Student: The target is the ATP-dependent DNA helicase RecG from Actinomycetota.

Target sequence: MTATDAVTTRKAWTPIGQVKTRAVETTGGRISYIEVSPHDAPARLTMRVVDPSGAIDCIFLGRRLIAGLEPGATVGVEGRVAPGDDVQVMFNPRYELRLA

Starting minibinder: DEDYKIKKDLKGKVKLEVEYREDGEMIYYNVWIEYSPKLSDEDKKKLNKIIKKYPEKDIVNFEFNIKLGDVAFLIKTKENVKKLIKELEKLFEQ

In silico complex, binder last:
Amino acid sequence: MTATDAVTTRKAWTPIGQVKTRAVETTGGRISYIEVSPHDAPARLTMRVVDPSGAIDCIFLGRRLIAGLEPGATVGVEGRVAPGDDVQVMFNPRYELRLA
Amino acid sequence: DEDYKIKKDLKGKVKLEVEYREDGEMIYYNVWIEYSPKLSDEDKKKLNKIIKKYPEKDIVNFEFNIKLGDVAFLIKTKENVKKLIKELEKLFEQ
Repeated sequence: MTATDAVTTRKAWTPIGQVKTRAVETTGGRISYIEVSPHDAPARLTMRVVDPSGAIDCIFLGRRLIAGLEPGATVGVEGRVAPGDDVQVMFNPRYELRLA
Repeated sequence: DEDYKIKKDLKGKVKLEVEYREDGEMIYYNVWIEYSPKLSDEDKKKLNKIIKKYPEKDIVNFEFNIKLGDVAFLIKTKENVKKLIKELEKLFEQ
């Protein structure tokens, strides 16, 4: 361990209800559900992340399973926000799980 | 490749962003394309034809978000990223 891994200010999550379309945002919350594409469709995993201000759908293209992404887990996500059908979406975000 | 980022604006009609990603053992170039809602149907058709030229094995998946004209997909190789950019430049630049 070096002195340089001392405290770094943790990047704050923008409340989900405040993220802006066509911007790169860092947000997060609890995973409320996971939806996986059928085996006869292109691979994709959608996770809905919720906080007190809203919900956002994170869509991972090319994957049907990501270790640790499950309902009830807390996740931070960073990516470009786009409009979705009922909530905003992020395609292929960077993510960080909190399991403990 | 970890620092590979491209942002391009093609005459205000198409904006492209590409970012190298490692996600577990999966390595890819995350591609996001934004096009103007005012883009003609003919130009949208040409854009889609360019995107669909890439082999399915090199484009793992793609998704259209048609409300604002956003397209997201993955490209596995830098070579095909460069080819995509050249084709878009030919279509949308003079």

All structures and outcomes here are computed, not measured. What does the first round, Asp23Glu + Glu63Tyr + Lys67Glu in the binder, do?

Tutor: Asp23, on strand 2, forms a salt bridge with target Arg63. On helix 2, Glu63 meets target Arg44 and Phe91, and Lys67 grazes target Asp85. Predicted stability is about unchanged, so the starting design stays. Glu23 keeps the bridge, while neither new helix residue holds a contact, suggesting that Glu63's contacts are dispensable.

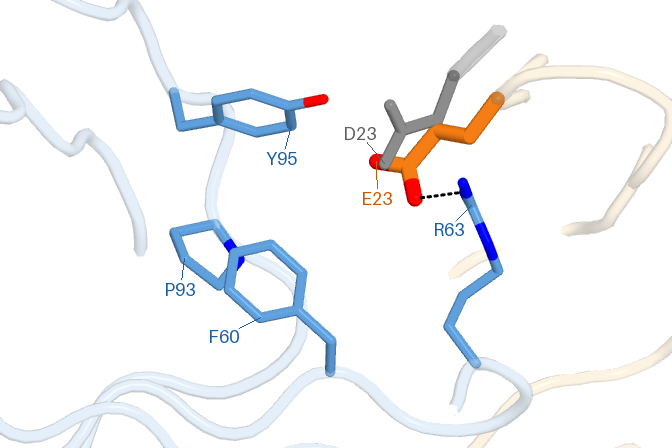
Asp23Glu, with the old side chain gray, the new one orange, and target Phe60, Arg63, Pro93 and Tyr95 blue. Throughout, dashed lines are the polar contacts of just the one model drawn; the text counts only contacts that most of the models share.

Student: What about Asn30Asp + Leu74His?

Tutor: Asn30, on strand 3, hydrogen-bonds to target Asn92, and Leu74, on strand 4, rests against target Leu61. The pair is predicted to destabilize the complex. No reliable binding arrangement emerges; polar histidine may suit the leucine contact poorly, but either substitution could be responsible.

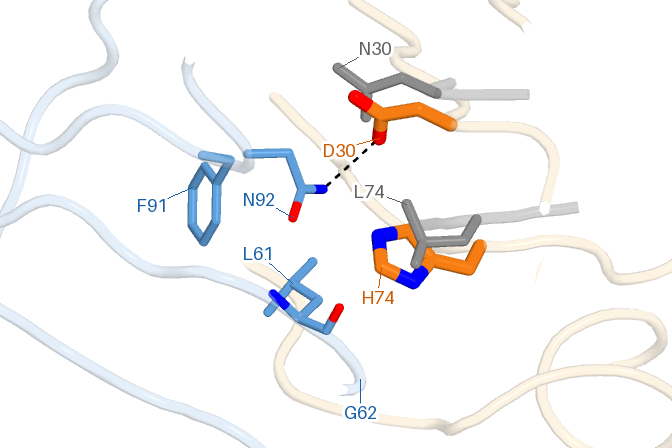
Asn30Asp + Leu74His near target Leu61, Phe91 and Asn92.

Student: And Glu19Gly + Glu34Thr?

Tutor: These glutamates, on strands 2 and 3, pair with target Arg94 and Arg22 respectively. This is a predicted loss, and the binder's placement becomes uncertain. Removing the arginines' charge partners probably hurts, and glycine may loosen the strand.

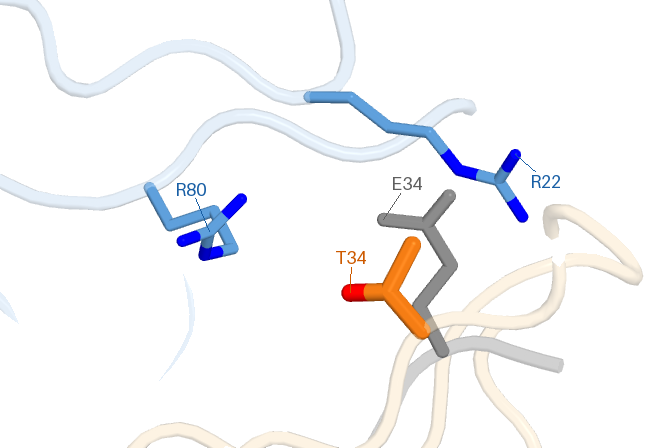
Glu34Thr, overlaid on the earlier pose, near target Arg22 and Arg80.

Student: What does Tyr28Phe do?

Tutor: Tyr28, on strand 3, only brushes target Asn92. The substitution is predicted to stabilize the complex, giving the best design so far. Phe28 lies against target Arg63, although binder Glu63 leaves target Phe91. Without its hydroxyl, the ring may settle more easily along the arginine.

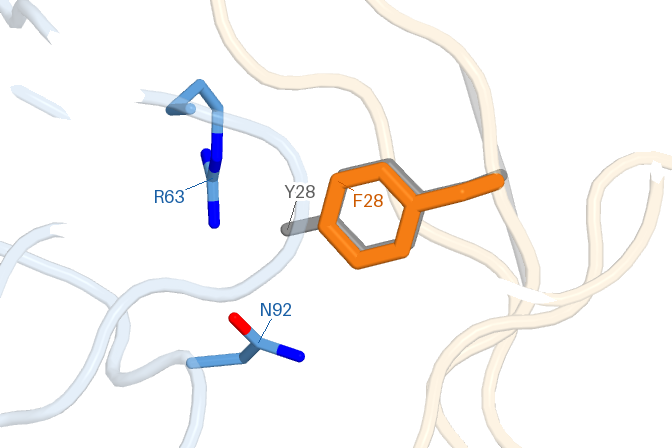
Tyr28Phe beside target Arg63 and Asn92.

Student: How about Trp32Phe + Asn61Pro + Leu68His?

Tutor: Trp32, on strand 3, covers target Arg80, Ala82 and Phe91, while loop residue Asn61 has no lasting partner. Leu68, on helix 2, touches target Pro83 and bonds through its backbone to target Arg22. The prediction stays level, so nothing is kept. Phe32 loses target Ala82, Pro61 stays unengaged, and His68 adds target Gly84 and Asp85, changes that may cancel.

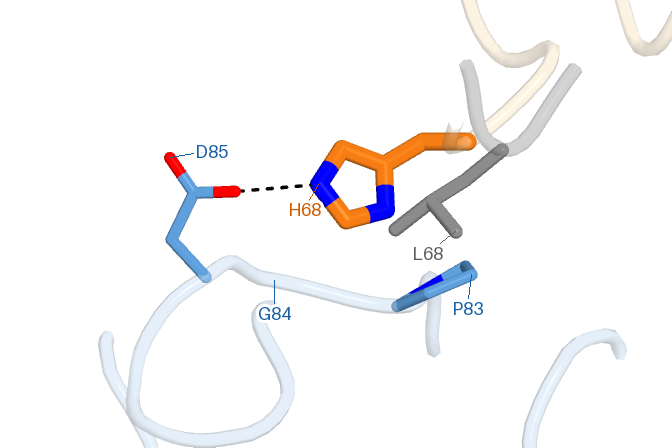
Leu68His beside target Pro83, Gly84 and Asp85.

Student: And Asp23Ile + Phe28Asn + Leu68Ile?

Tutor: Asp23 now engages target Arg63 and Tyr95, Phe28 shares that arginine, and Leu68 meets target Arg22 and Pro83. A large predicted loss follows, with no dependable pose. Stripping both the acid and the ring from around target Arg63 is a plausible cause.

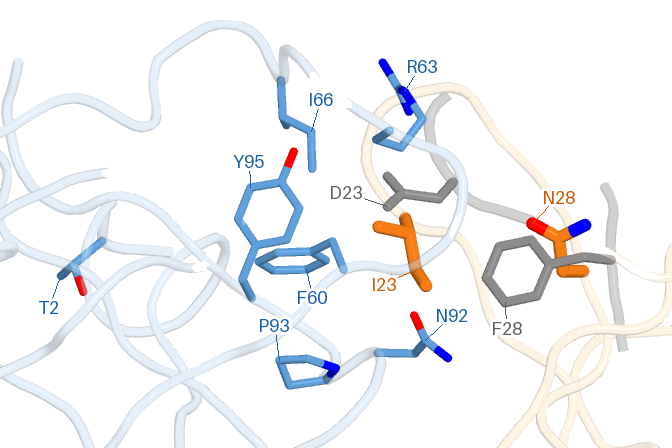
Asp23Ile + Phe28Asn near target Arg63, Asn92 and Tyr95.

Student: What comes of Leu68Tyr + Asp70Tyr + Lys86Glu?

Tutor: Leu68 has those same partners. Asp70, on strand 4, pairs with target Arg22 and touches target Ala82; Lys86, on helix 3, has no steady partner. It is a predicted gain, and all three carry forward. Tyr68 adds target Gly84, while Glu86 stays unengaged. Tyr70 covers target Ala82, Pro83 and Phe91 and hydrogen-bonds to that proline's backbone. Covering this largely nonpolar patch may outweigh the lost salt bridge.

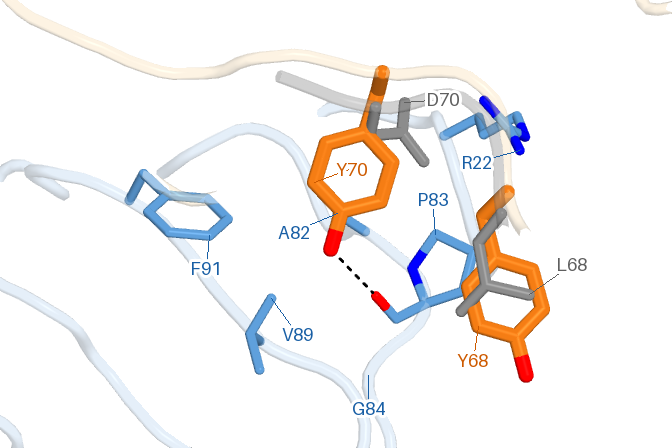
Leu68Tyr + Asp70Tyr with target Arg22, Ala82, Pro83, Gly84 and Phe91.

Student: What about Asp23Tyr + Trp32Gln?

Tutor: Asp23 bonds to target Arg63 and Tyr95, close to the like-charged target Asp5. Trp32 covers target Arg80 and Ala82. Together they are predicted to destabilize the complex strongly. Tyr23 contacts target Phe60, Arg63, Tyr95 and nearby backbone, but the salt bridge is gone, and Gln32 retains only target Arg80. The new contacts apparently cannot replace the charge, the broad ring, or both.

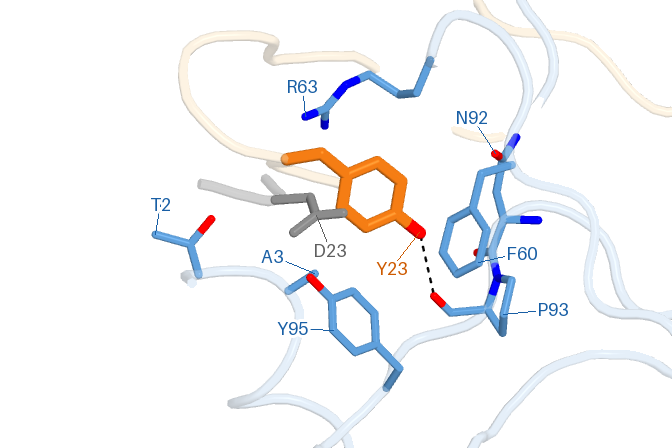
Asp23Tyr among target Phe60, Arg63, Asn92, Pro93 and Tyr95.

Student: And Glu22His + Phe28Tyr + Asn61Ile?

Tutor: Glu22, on strand 2, touches target Thr2, Phe28 meets target Arg63 and Asn92, and Asn61 now reaches target Pro42. The result is a predicted loss. His22 and Ile61 disengage, and Tyr28 loses the arginine. Since position 28 alone favored phenylalanine earlier, the returning hydroxyl probably contributes.

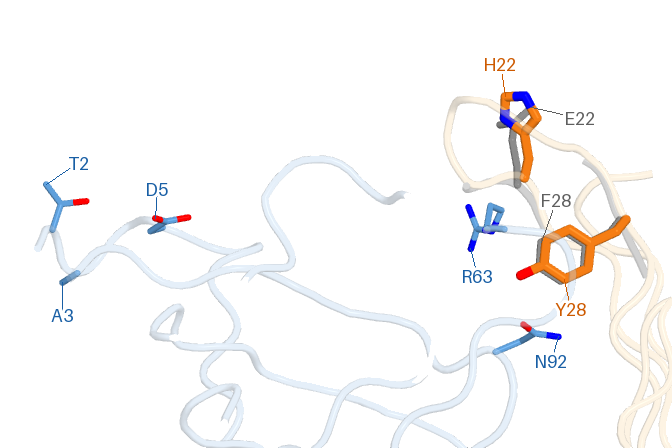
Glu22His + Phe28Tyr near target Thr2, Arg63 and Asn92.

Student: Does Ile6Val matter?

Tutor: Ile6, on strand 1, has no persistent target contact. There is no appreciable predicted change, so isoleucine stays. Valine is equally uninvolved, which probably explains this, though binder Asn61 picks up target Leu61.

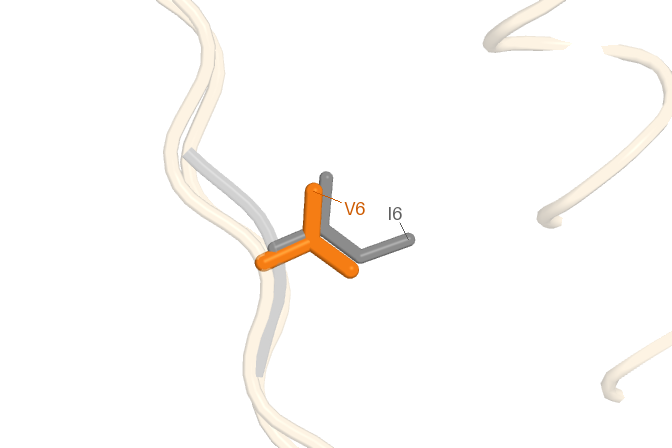
Ile6Val, with no target residue close enough to draw.

Student: How does Glu22Asp + Asp23Val + Leu74Ser fare?

Tutor: Glu22 touches target Thr2, Asp23 bonds to target Arg63 and Tyr95, and Leu74 meets target Leu61. The predicted loss is large, and the model finds no trustworthy placement. Valine cannot form a salt bridge and serine offers little nonpolar surface, so both may contribute.

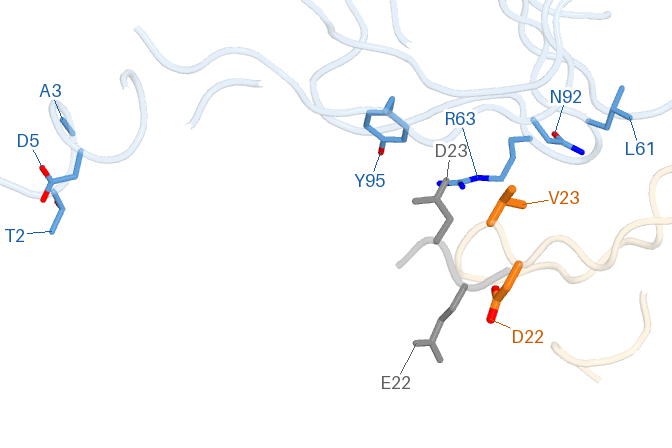
Glu22Asp + Asp23Val near target Thr2, Arg63 and Tyr95.

Student: And Glu19Gln + Arg21Leu?

Tutor: Glu19 pairs with target Arg94. Arg21, also on strand 2, pairs with target Asp5 and hydrogen-bonds to the target backbone at Asn92 and Pro93. This round is predicted to destabilize the complex greatly. Gln19 scarcely reaches its partner, and Leu21 merely leans on target Asn92. The lost polar bonds probably outweigh any relief of repulsion between Arg21 and target Arg94.

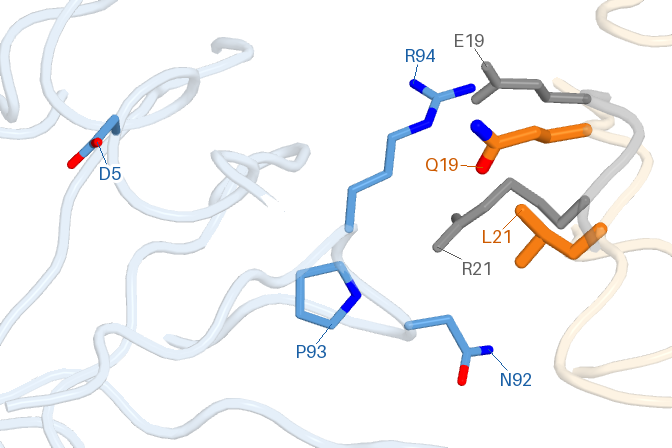
Glu19Gln + Arg21Leu with target Asp5, Asn92, Pro93 and Arg94.

Student: What happens with Val60Ser + Asn61Pro?

Tutor: In this binder loop, Val60 has no steady partner and Asn61 touches target Pro42. The pair is predicted to stabilize the complex and joins the best design so far. Both new residues settle against target Phe91. Binder Lys57 gains target Gly62, and Asp58 gains target Pro42 and a salt bridge to target Arg44, although some strand contacts lapse. The loop may fit better in a new shape; proline brought no gain in its earlier combination, so context seems important.

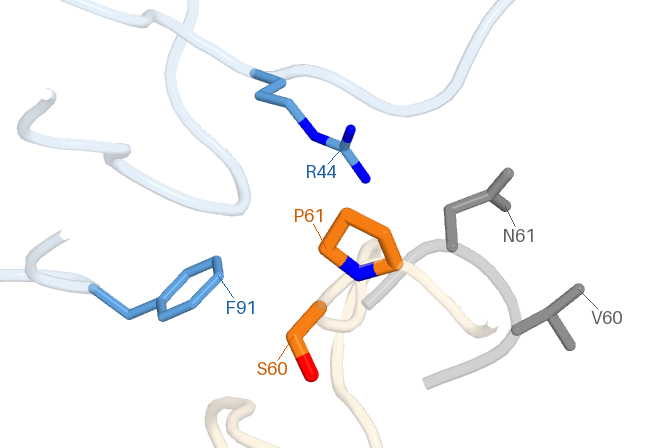
Val60Ser + Asn61Pro near target Arg44 and Phe91, with the old binder overlaid on the new pose.

Student: What about Lys67Ala?

Tutor: Lys67 only skims target Asp85. Replacing it gives a large predicted loss. Ala67 has no lasting contact, and the new contacts of Lys57 and Asp58 vanish. The local contact hardly explains this, and glutamate was tolerated here in the first round, so lysine may matter only in the newer arrangement.

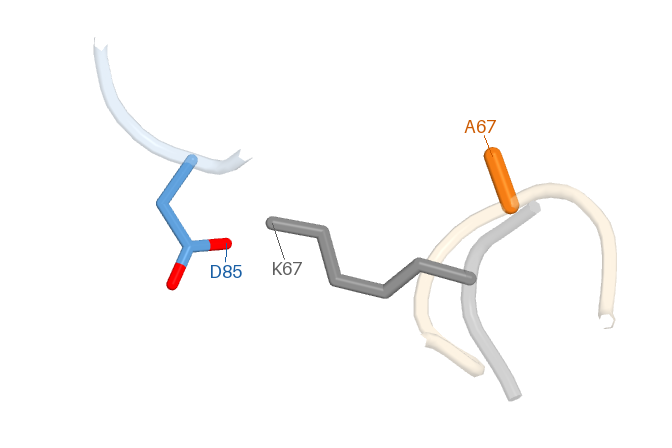
Lys67Ala near target Asp85.

Student: And Lys7Glu + Gly24Pro?

Tutor: Neither Lys7, on strand 1, nor Gly24, in the loop after strand 2, holds a target contact. This brings a predicted gain, and both are kept. Glu7 stays unengaged, while Pro24 takes over target Tyr95 from Asp23. Neighboring Glu25 gains a salt bridge with target Arg63 and touches target Ile66. Proline may stiffen the turn helpfully, though its effect is not isolated.

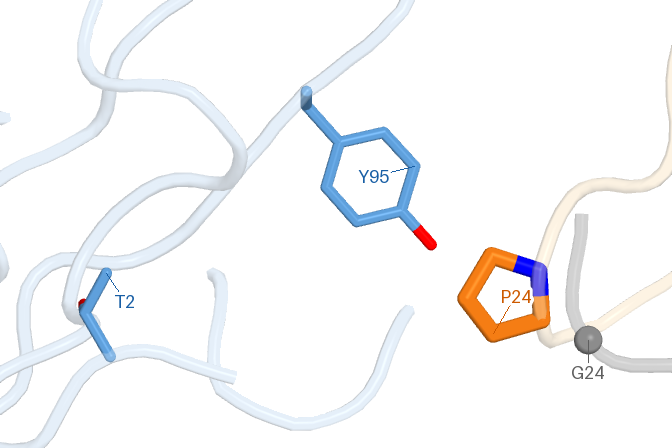
Gly24Pro near target Thr2 and Tyr95.

Student: How about Lys15Leu + Asp23Glu + Leu74Ile?

Tutor: Lys15, on strand 2, has no regular partner, Asp23 pairs with target Arg63, and Leu74 touches target Leu61. The set is predicted to destabilize the complex. Those contacts persist, so they explain little, though binder Glu25 loses a hydrogen bond to target Tyr95.

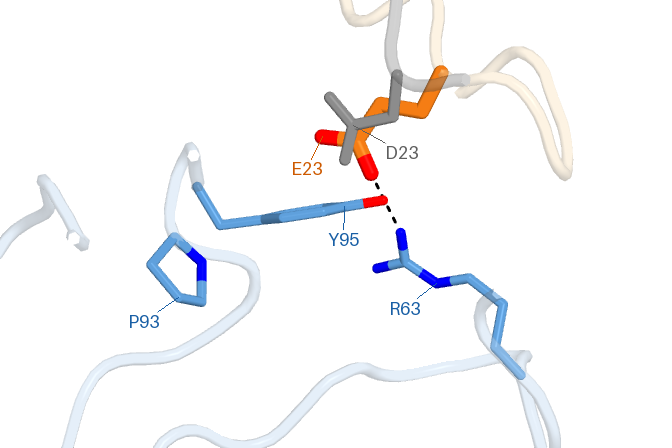
Asp23Glu beside target Arg63, Pro93 and Tyr95.

Student: And Lys15Leu + Asp23Glu + Lys57Pro?

Tutor: Positions 15 and 23 start as before, and loop residue Lys57 rests on target Gly62. Here the predicted loss is large. Glu23 keeps its bridge, but Glu25 loses its bonds to target Arg63 and Tyr95. Pro57 just grazes target Pro42, and binder Ile59 loses its backbone hydrogen bond to target Arg44, suggesting a distorted loop.

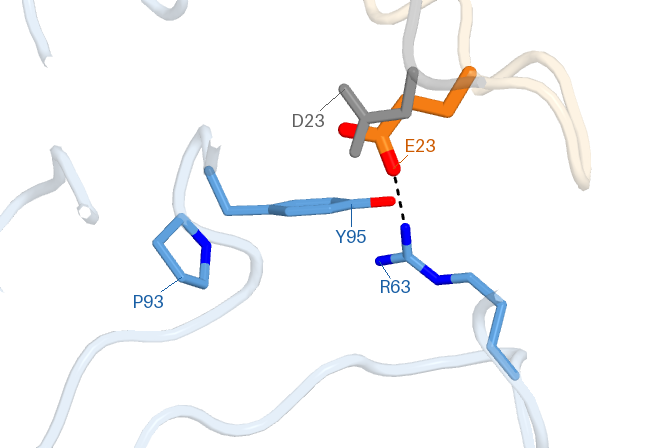
Asp23Glu with target Arg63, Pro93 and Tyr95.

Student: What about just Asp23Glu + Lys57Pro?

Tutor: The old partners are again target Arg63 and Gly62. This too is a large predicted loss, so Lys15Leu is not needed for it. Glu23 stays paired, Pro57 disengages, Ile59 again loses its bond, and Ser60 leaves target Phe91. Proline is the likelier culprit, since rounds with Asp23Glu fare better without it.

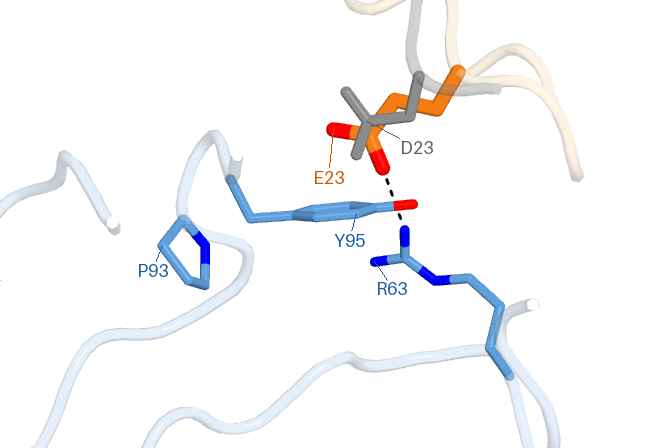
Asp23Glu near target Arg63, Pro93 and Tyr95.

Student: What does Glu17Tyr + Met26Gln do?

Tutor: Glu17, on strand 2, pairs with target Arg80, and Met26, on strand 3, lies against target Arg63. The pair is predicted to destabilize the complex sharply. Tyr17 touches its arginine without a salt bridge, Gln26 only brushes target Gly62, and Glu25 loses contacts too. Weaker charge pairing and looser packing may both contribute.

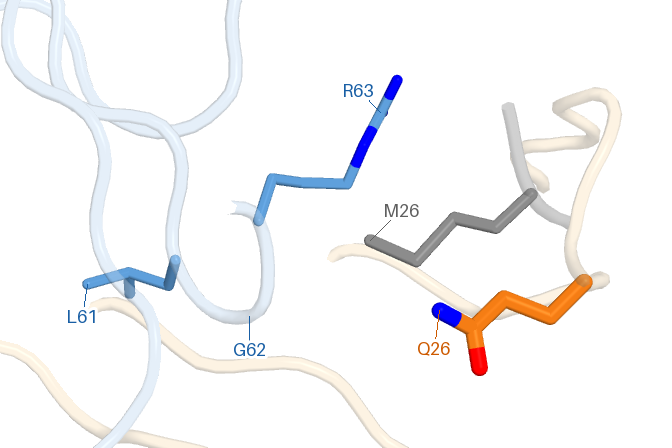
Met26Gln near target Leu61, Gly62 and Arg63.

Student: Which design is best overall?

Tutor: The one carrying Lys7Glu + Gly24Pro + Tyr28Phe + Val60Ser + Asn61Pro + Leu68Tyr + Asp70Tyr + Lys86Glu. It is a large predicted gain over the start, with a confidently modelled interface.

Final sequence: DEDYKIEKDLKGKVKLEVEYREDPEMIFYNVWIEYSPKLSDEDKKKLNKIIKKYPEKDISPFEFNIKYGYVAFLIKTKENVKKLIEELEKLFEQ

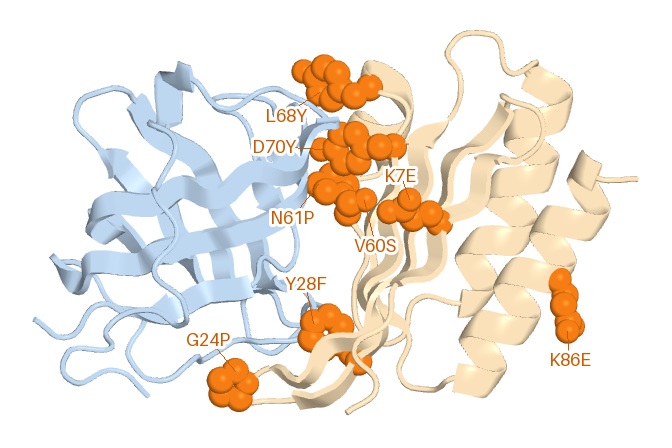
The whole final complex, target pale blue and binder pale orange, with side chains that differ from the start as orange spheres.

Student: What does this target want from a binder?

Tutor: The predictions favor acids facing its arginines: binder Glu17 with target Arg80, Glu19 with target Arg94, Asp23 and Glu25 with target Arg63, Glu34 with target Arg22, and Asp58 with target Arg44. Binder Arg21 bonds to the target backbone, and Lys67 ends up paired with target Asp85.

They also favor nonpolar cover: Met26 and Phe28 on target Arg63, Trp32 on target Arg80, Leu74 on target Leu61, and Tyr68 and Tyr70 around target Pro83. In the loops, they prefer Pro24 against target Tyr95, and Ser60 with Pro61 against target Phe91.

They argue against tyrosine at binder position 28 and alanine at 67. Less certainly, because the substitutions come in groups, they disfavor removing the charges at 17, 19, 21 or 23, placing polar residues at 74, and putting proline at 57.